How does a nanobody grip a helical surface where oily side chains lie right beside charged ones? It has to cover the leucines and phenylalanines without stranding the neighboring glutamates and arginines away from water or a polar partner. That is the problem posed by this site on an HPt domain-containing protein from Wenzhouxiangellaceae.

The target sequence is: MTKPLLCPSQLAEIRALEKVRPGFPEQMLALFGEAARESLDGCFGAWLSEDGPQLQSFAHRLKGTAASFGALELRQKAERLEIDAGRETPIERQRLTDIEQTIEATRQAYADWLSRT

The starting nanobody is: QVQLVESGGGLVQAGGSLRLSCAASGRTFDDYTMGWFRQAPGKERESVAAILGGSDFAHYADSVKGRFTISRDNSKNTVYLQMNSLKPEDTAVYYCAAQRRAYIDVPEAYTYWGQGTQVTVSS

Numbering runs sequentially along each chain, not by an antibody scheme. All structures and binding changes here are computed predictions, unconfirmed by measurement.

The nanobody starts with CDR2 against the target's Leu31, Arg61, Phe69 and the stretch from Glu34 to Glu38. CDR3 covers a patch including Leu17, Phe24 and Met28, edged by Glu13, Arg21 and Gln27. Each variant mutates the running best, initially this design, and is compared with it.

## Positions 54, 55 and 107

What does G54S+S55F+P107D do? Computed binding drops sharply. Binder Ser55 originally rests on the target's Arg61, while Gly54 and Pro107 only graze the surface. The variant has no reliable modelled pose, so contacts cannot identify the cause.

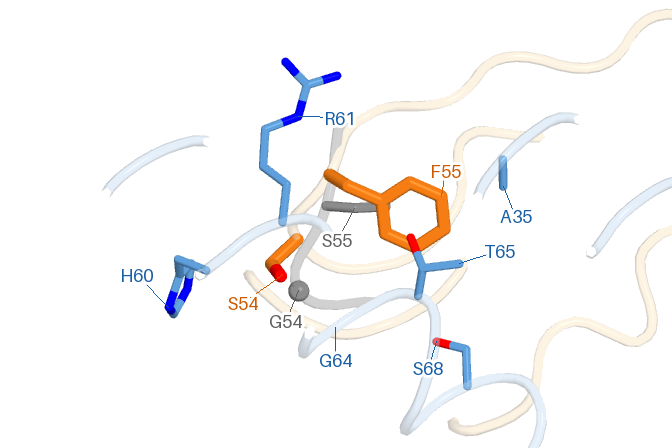
S55F and G54S near the target's His60, Arg61 and Gly64, with old side chains gray, new ones orange and target residues blue. Throughout, dashed lines are the polar contacts of just the one model drawn; the text counts only contacts that most of the models share.

## Three mutations in CDR3

How does A102V+D105S+V106I fare? It is predicted to boost binding and becomes the running best. Val102 keeps alanine's contacts with the target's Ser68 and Phe69 and also reaches Met28. Ser105 gives up the salt bridge to Arg21 but retains a backbone hydrogen bond to it and a hydrogen bond to Gln27. Ile106 touches Arg21 and Phe24, though not Leu17. Extra nonpolar coverage may help, but the credit is shared.

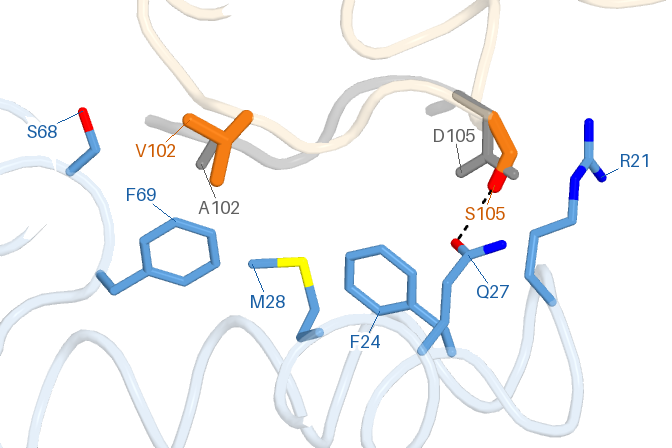
A102V and D105S with the target's Arg21, Gln27, Met28 and Phe69.

## Histidine, isoleucine, asparagine

What about G54H+F57I+S105N? This is a better predicted binder, and all three mutations carry forward. His54 rests on the target's Gly64, where the lack of a side chain plausibly leaves room for a ring. Ile57 keeps phenylalanine's contacts with Glu34, Ala35 and Glu38 but loses Leu31. Asn105 preserves both hydrogen bonds and adds packing against Arg21. Binder Asp56 also gains a salt bridge to Arg61 and a backbone hydrogen bond to Glu38, despite sitting near that residue's like charge.

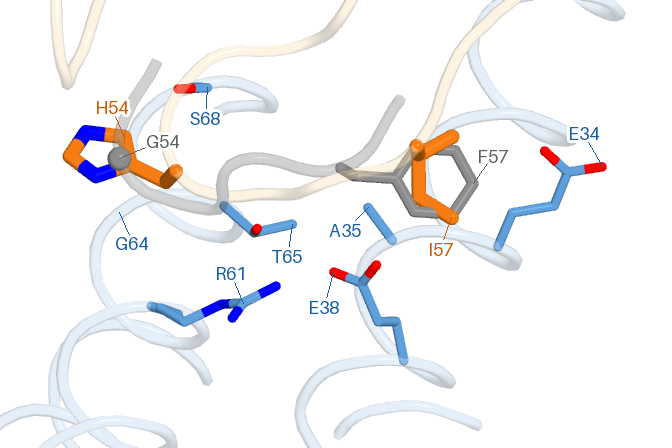
F57I and G54H beside the target's Glu34, Ala35, Glu38 and Gly64.

## Leucine, lysine, tyrosine

Does H54L+R101K+I106Y help? It is predicted to be severely damaging. The mutations affect binder residues touching the target's Gly64, Glu13, and Arg21 and Phe24, respectively. With no dependable pose, their effects cannot be separated.

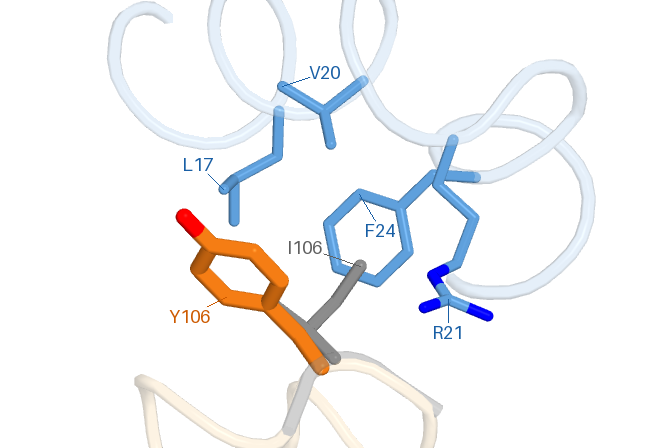
I106Y near the target's Leu17, Arg21 and Phe24.

## Three starting residues revisited

What happens with H54G+N105D+I106V? Computed binding falls steeply, and the complex becomes uncertain. Glycine removes the ring that lay on the target's Gly64, while the other mutations alter the side chains facing Arg21. All three residues occur in the starting design, so their value seems to depend on the rest of the loops.

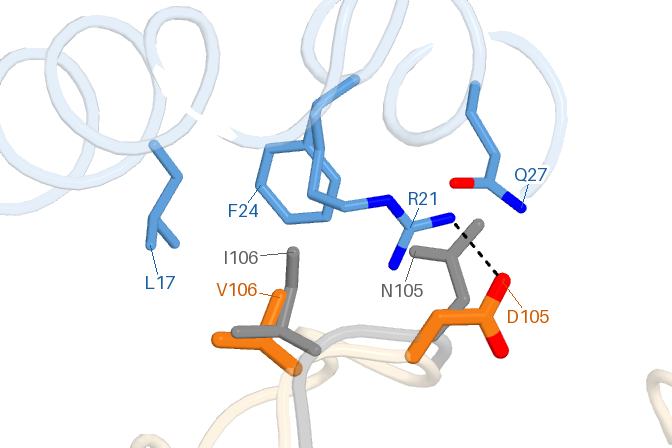
N105D and I106V with the target's Arg21, Phe24 and Gln27.

## Rearranging charge

How does D56S+Y103K+N105F compare? It is a far poorer predicted binder, with no convincing pose. Binder Tyr103 normally hydrogen-bonds to the target's Glu13 and contacts Ile14, Leu17, Phe24 and Met28. Lysine would bring a charge into that oily patch, a plausible cost, though the polar side chains at 56 and 105 change too.

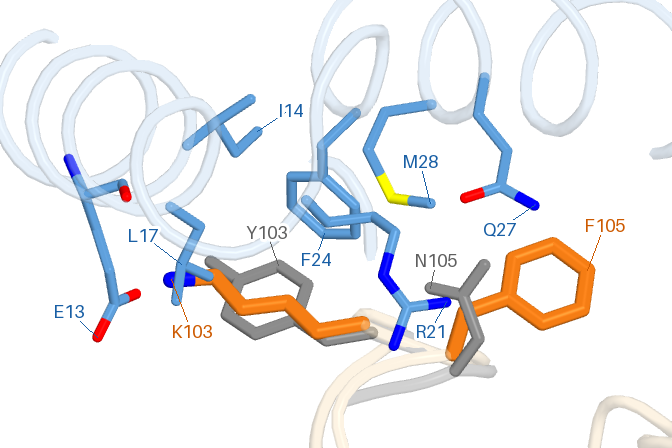
Y103K and N105F laid onto the earlier design's pose, near the target's Glu13, Arg21 and Phe24.

## Tryptophan at 103

Is H54G+Y103W+N105D favorable? It is predicted to diminish binding greatly, and the model cannot place it reliably. Tryptophan is bulkier than tyrosine and lacks its hydroxyl, a likely partner for the target's Glu13. However, H54G and N105D already appeared together in another large loss, so the ring cannot be singled out.

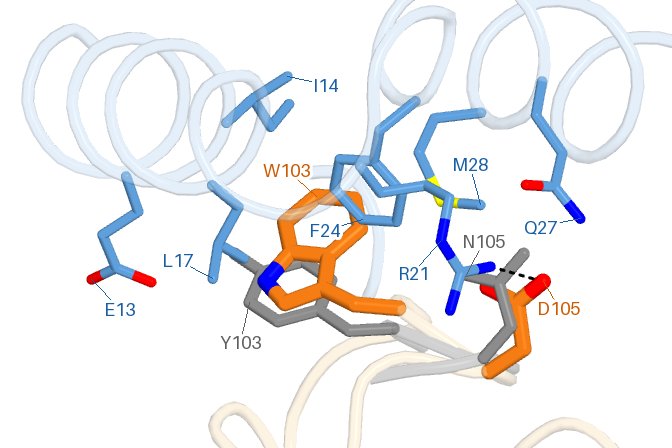
Y103W and N105D near the target's Glu13, Leu17, Arg21 and Phe24.

## Polar residues at 52, 57 and 104

What follows from L52R+I57S+I104H? Computed binding goes far down. Binder Leu52 and Ile104 both lie against the target's Leu31, and Ile57 covers Ala35. Polar replacements would suit those hydrocarbon surfaces poorly, although no trustworthy pose exists to check this.

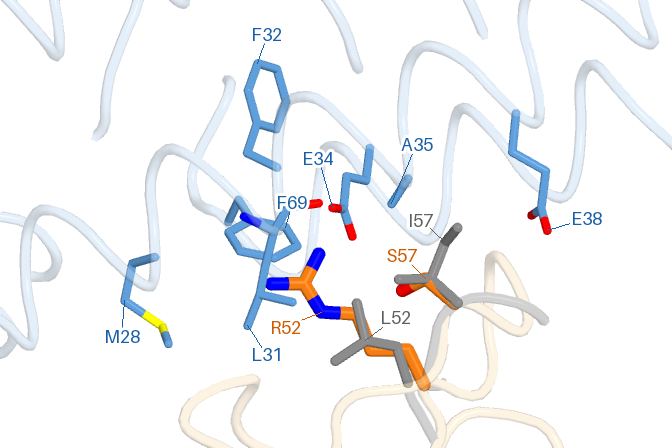
L52R and I57S laid onto the earlier design's pose, by the target's Leu31, Ala35 and Phe69.

## Leucine, proline, asparagine

And D56L+V102P+Y103N? The combination is predicted to be highly damaging and leaves the binding mode unresolved. Leucine cannot form a salt bridge with the target's Arg61, proline constrains the backbone beside Phe69, and asparagine offers much less surface than tyrosine to Leu17 and Phe24. Any of these could contribute.

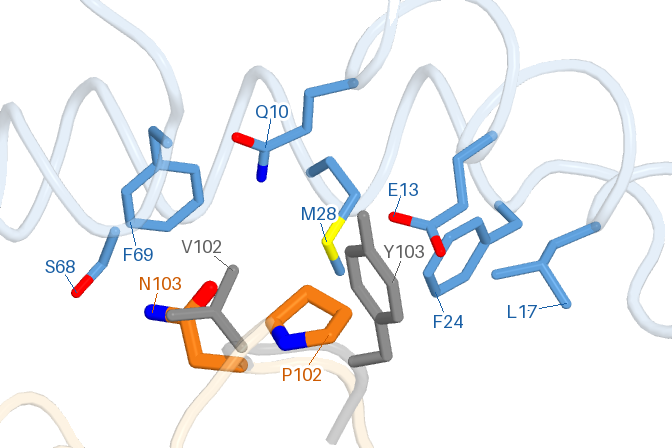
Y103N and V102P laid onto the earlier design's pose, near the target's Glu13, Phe24 and Phe69.

## A single mutation at 106

What does I106Y do alone? Computed binding plunges. Isoleucine sits against the target's Arg21 and Phe24, whereas the tyrosine variant has no credible pose. The ring may be too large for that space. This mutation would be enough to explain the loss with H54L+R101K+I106Y.

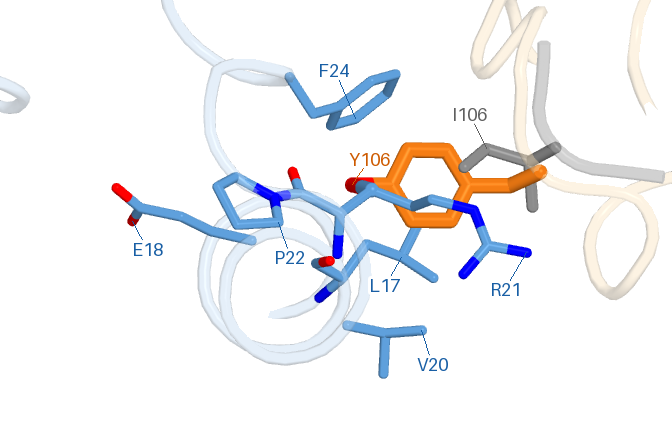
I106Y among the target's Leu17, Val20, Arg21 and Phe24.

## Glycine and two rings

How about R101G+Y103W+N105Y? This is a much poorer predicted binder, and its placement is uncertain. It alters both binder residues that bond to the target's Glu13, along with the asparagine that bonds to Gln27. Losing several polar anchors together is a reasonable, unproven explanation.

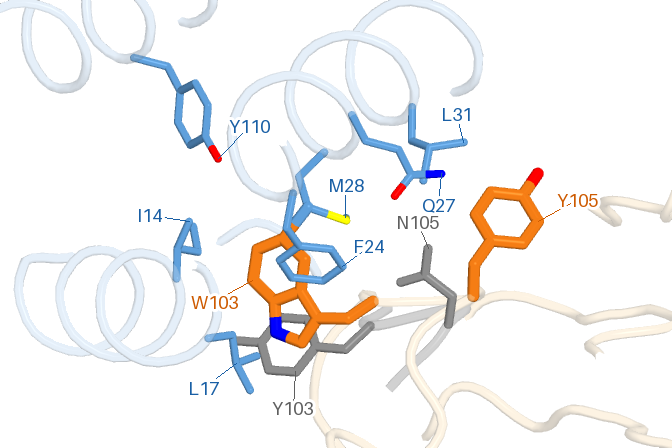
Y103W and N105Y with the target's Leu17, Phe24, Gln27 and Met28.

## Glutamate, valine, lysine

Where does H54E+Y103V+N105K lead? It is predicted to diminish binding severely. Valine cannot supply tyrosine's hydrogen bond to the target's Glu13, lysine would put a positive charge near Arg21, and glutamate replaces the ring over Gly64. Without a reliable pose, these remain suspicions.

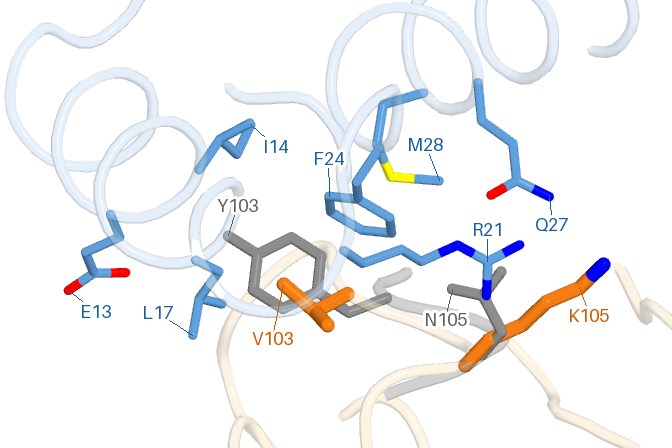
Y103V and N105K near the target's Glu13, Arg21 and Phe24.

## Glutamine and two leucines

What is the effect of S55Q+V102L+I104L? Computed binding drops heavily, and no firm pose emerges. Binder Ser55 makes only glancing contact, while Val102 meets the target's Phe69 and Ile104 meets Gln27 and Leu31. Leucine keeps both positions nonpolar, so shape may matter there, unless the longer side chain at 55 is responsible.

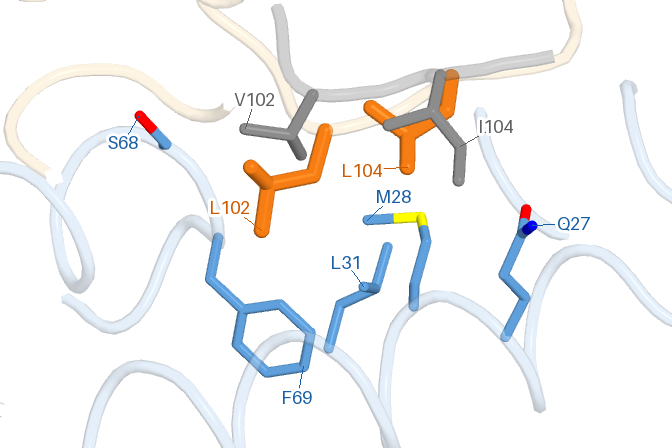
V102L and I104L with the target's Gln27, Leu31 and Phe69.

## One carbon fewer at 104

How does I104V perform? It is predicted to be advantageous and becomes the running best. Valine keeps the contact with the target's Leu31 and drops the one with Gln27. Contacts alone do not explain the gain, but a smaller side chain with the same branching near the backbone may fit more comfortably.

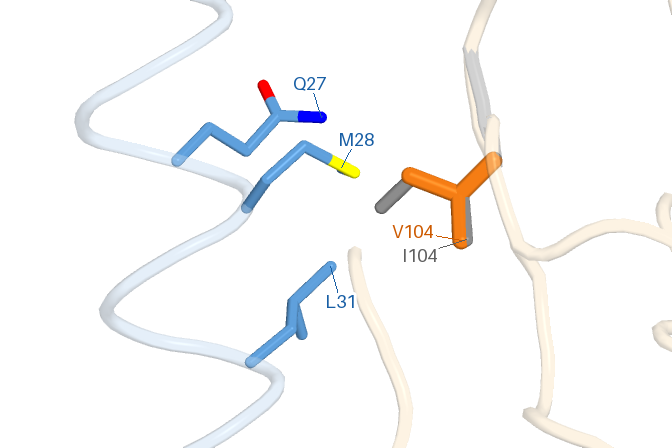
I104V beside the target's Gln27, Met28 and Leu31.

## Positions 55, 103 and 106

What comes of S55G+Y103W+I106P? The set is predicted to be very damaging, with no dependable pose. Binder Tyr103 and Ile106 both touch the target's Leu17 and Phe24 in the running best, so this patch has two partners reshaped at once. Added flexibility at 55 might also count.

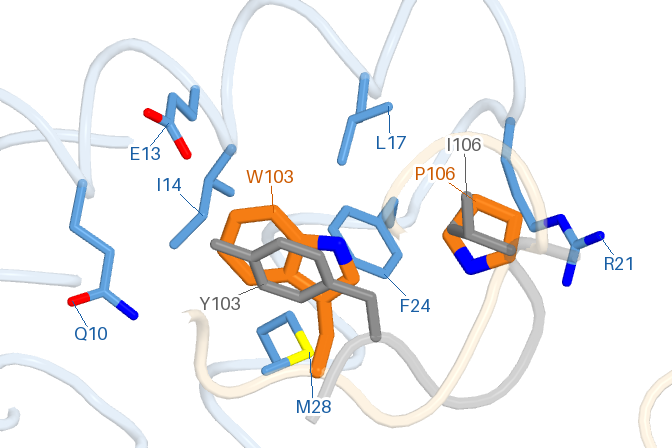
Y103W and I106P near the target's Glu13, Leu17 and Phe24.

## A single mutation at 105

What does N105Y do by itself? Computed binding goes down a long way. Tyrosine still rests against the target's Arg21 and Gln27, and binder Val102 gains contact with Met28, but the backbone hydrogen bond to Arg21 and the hydrogen bond to Gln27 both disappear. Packing apparently cannot replace them.

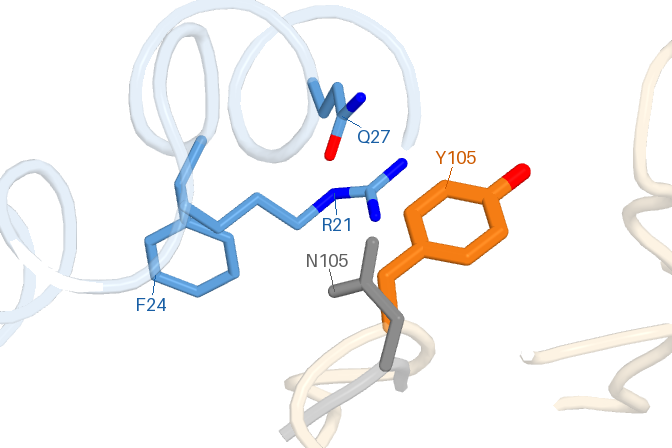
N105Y with the target's Arg21, Phe24 and Gln27.

## Positions 56, 106 and 107

Does D56E+I106V+P107L pay off? It is a far poorer predicted binder, and the model finds no secure placement. Glutamate lengthens an acid already near the target's Glu38, valine trims the side chain facing Leu17 and Phe24, and losing Pro107 may loosen CDR3. The individual effects are unknown.

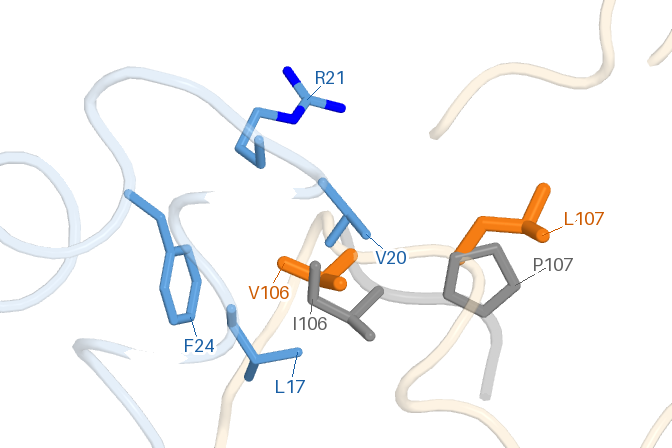
I106V and P107L near the target's Leu17, Arg21 and Phe24.

## Lysine at 101

What about R101K on its own? It is predicted to boost binding and is kept. Lysine preserves arginine's salt bridge to the target's Glu13, and binder His54 gains contact with Arg61. That change lies in the other loop, so the reason for the gain is unclear. Still, a mutation first seen in a damaging combination can be favorable alone.

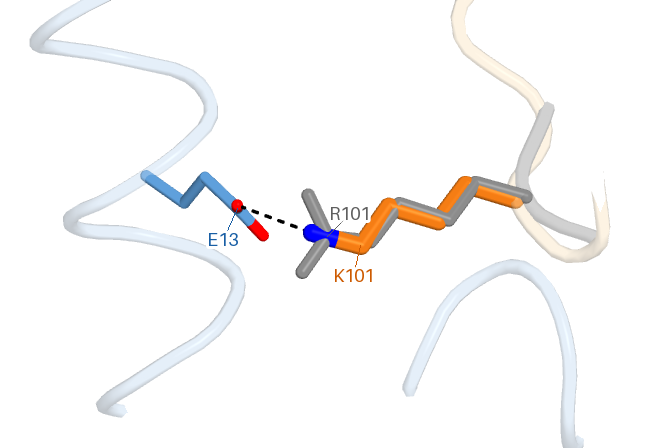
R101K facing the target's Glu13.

## What the predictions favor

The best design carries G54H+F57I+R101K+A102V+I104V+D105N+V106I. It is a far better predicted binder than the start, with a confidently modelled interface.

Its sequence is: QVQLVESGGGLVQAGGSLRLSCAASGRTFDDYTMGWFRQAPGKERESVAAILGHSDIAHYADSVKGRFTISRDNSKNTVYLQMNSLKPEDTAVYYCAAQRKVYVNIPEAYTYWGQGTQVTVSS

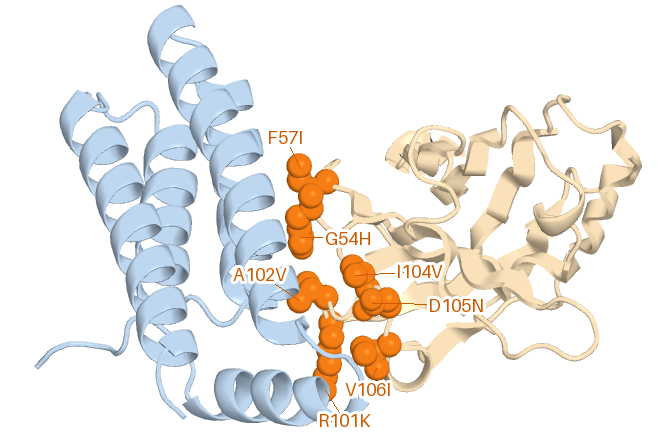
The final complex, with the target pale blue, the binder pale orange and side chains that differ from the start as orange spheres.

In CDR3, the predictions favor tyrosine at 103, spanning the target's nonpolar patch and hydrogen-bonding to Glu13. Every variant replacing it fares much worse, though none changes it alone. Around it, they favor compact branched side chains: Val102 against the target's Phe69, Val104 against Leu31, and Ile106 against Leu17 and Phe24. At the edges, they favor lysine at 101 for Glu13 and a small polar residue at 105, here asparagine, that preserves the hydrogen bonds to Arg21 and Gln27.

In CDR2, the favored design places Leu52 on the target's Leu31 and Phe69, His54 over Arg61 and Gly64, and Ile57 across Ala35, with Asp56 making a backbone hydrogen bond to Glu38. These preferences rest on combined mutations and are less certain.

The clearest thing to avoid is tyrosine at 105 or 106, since each alone sharply lowers computed binding. More tentatively, the predictions argue against putting charges on the oily patches or giving up hydrogen bonds for extra bulk.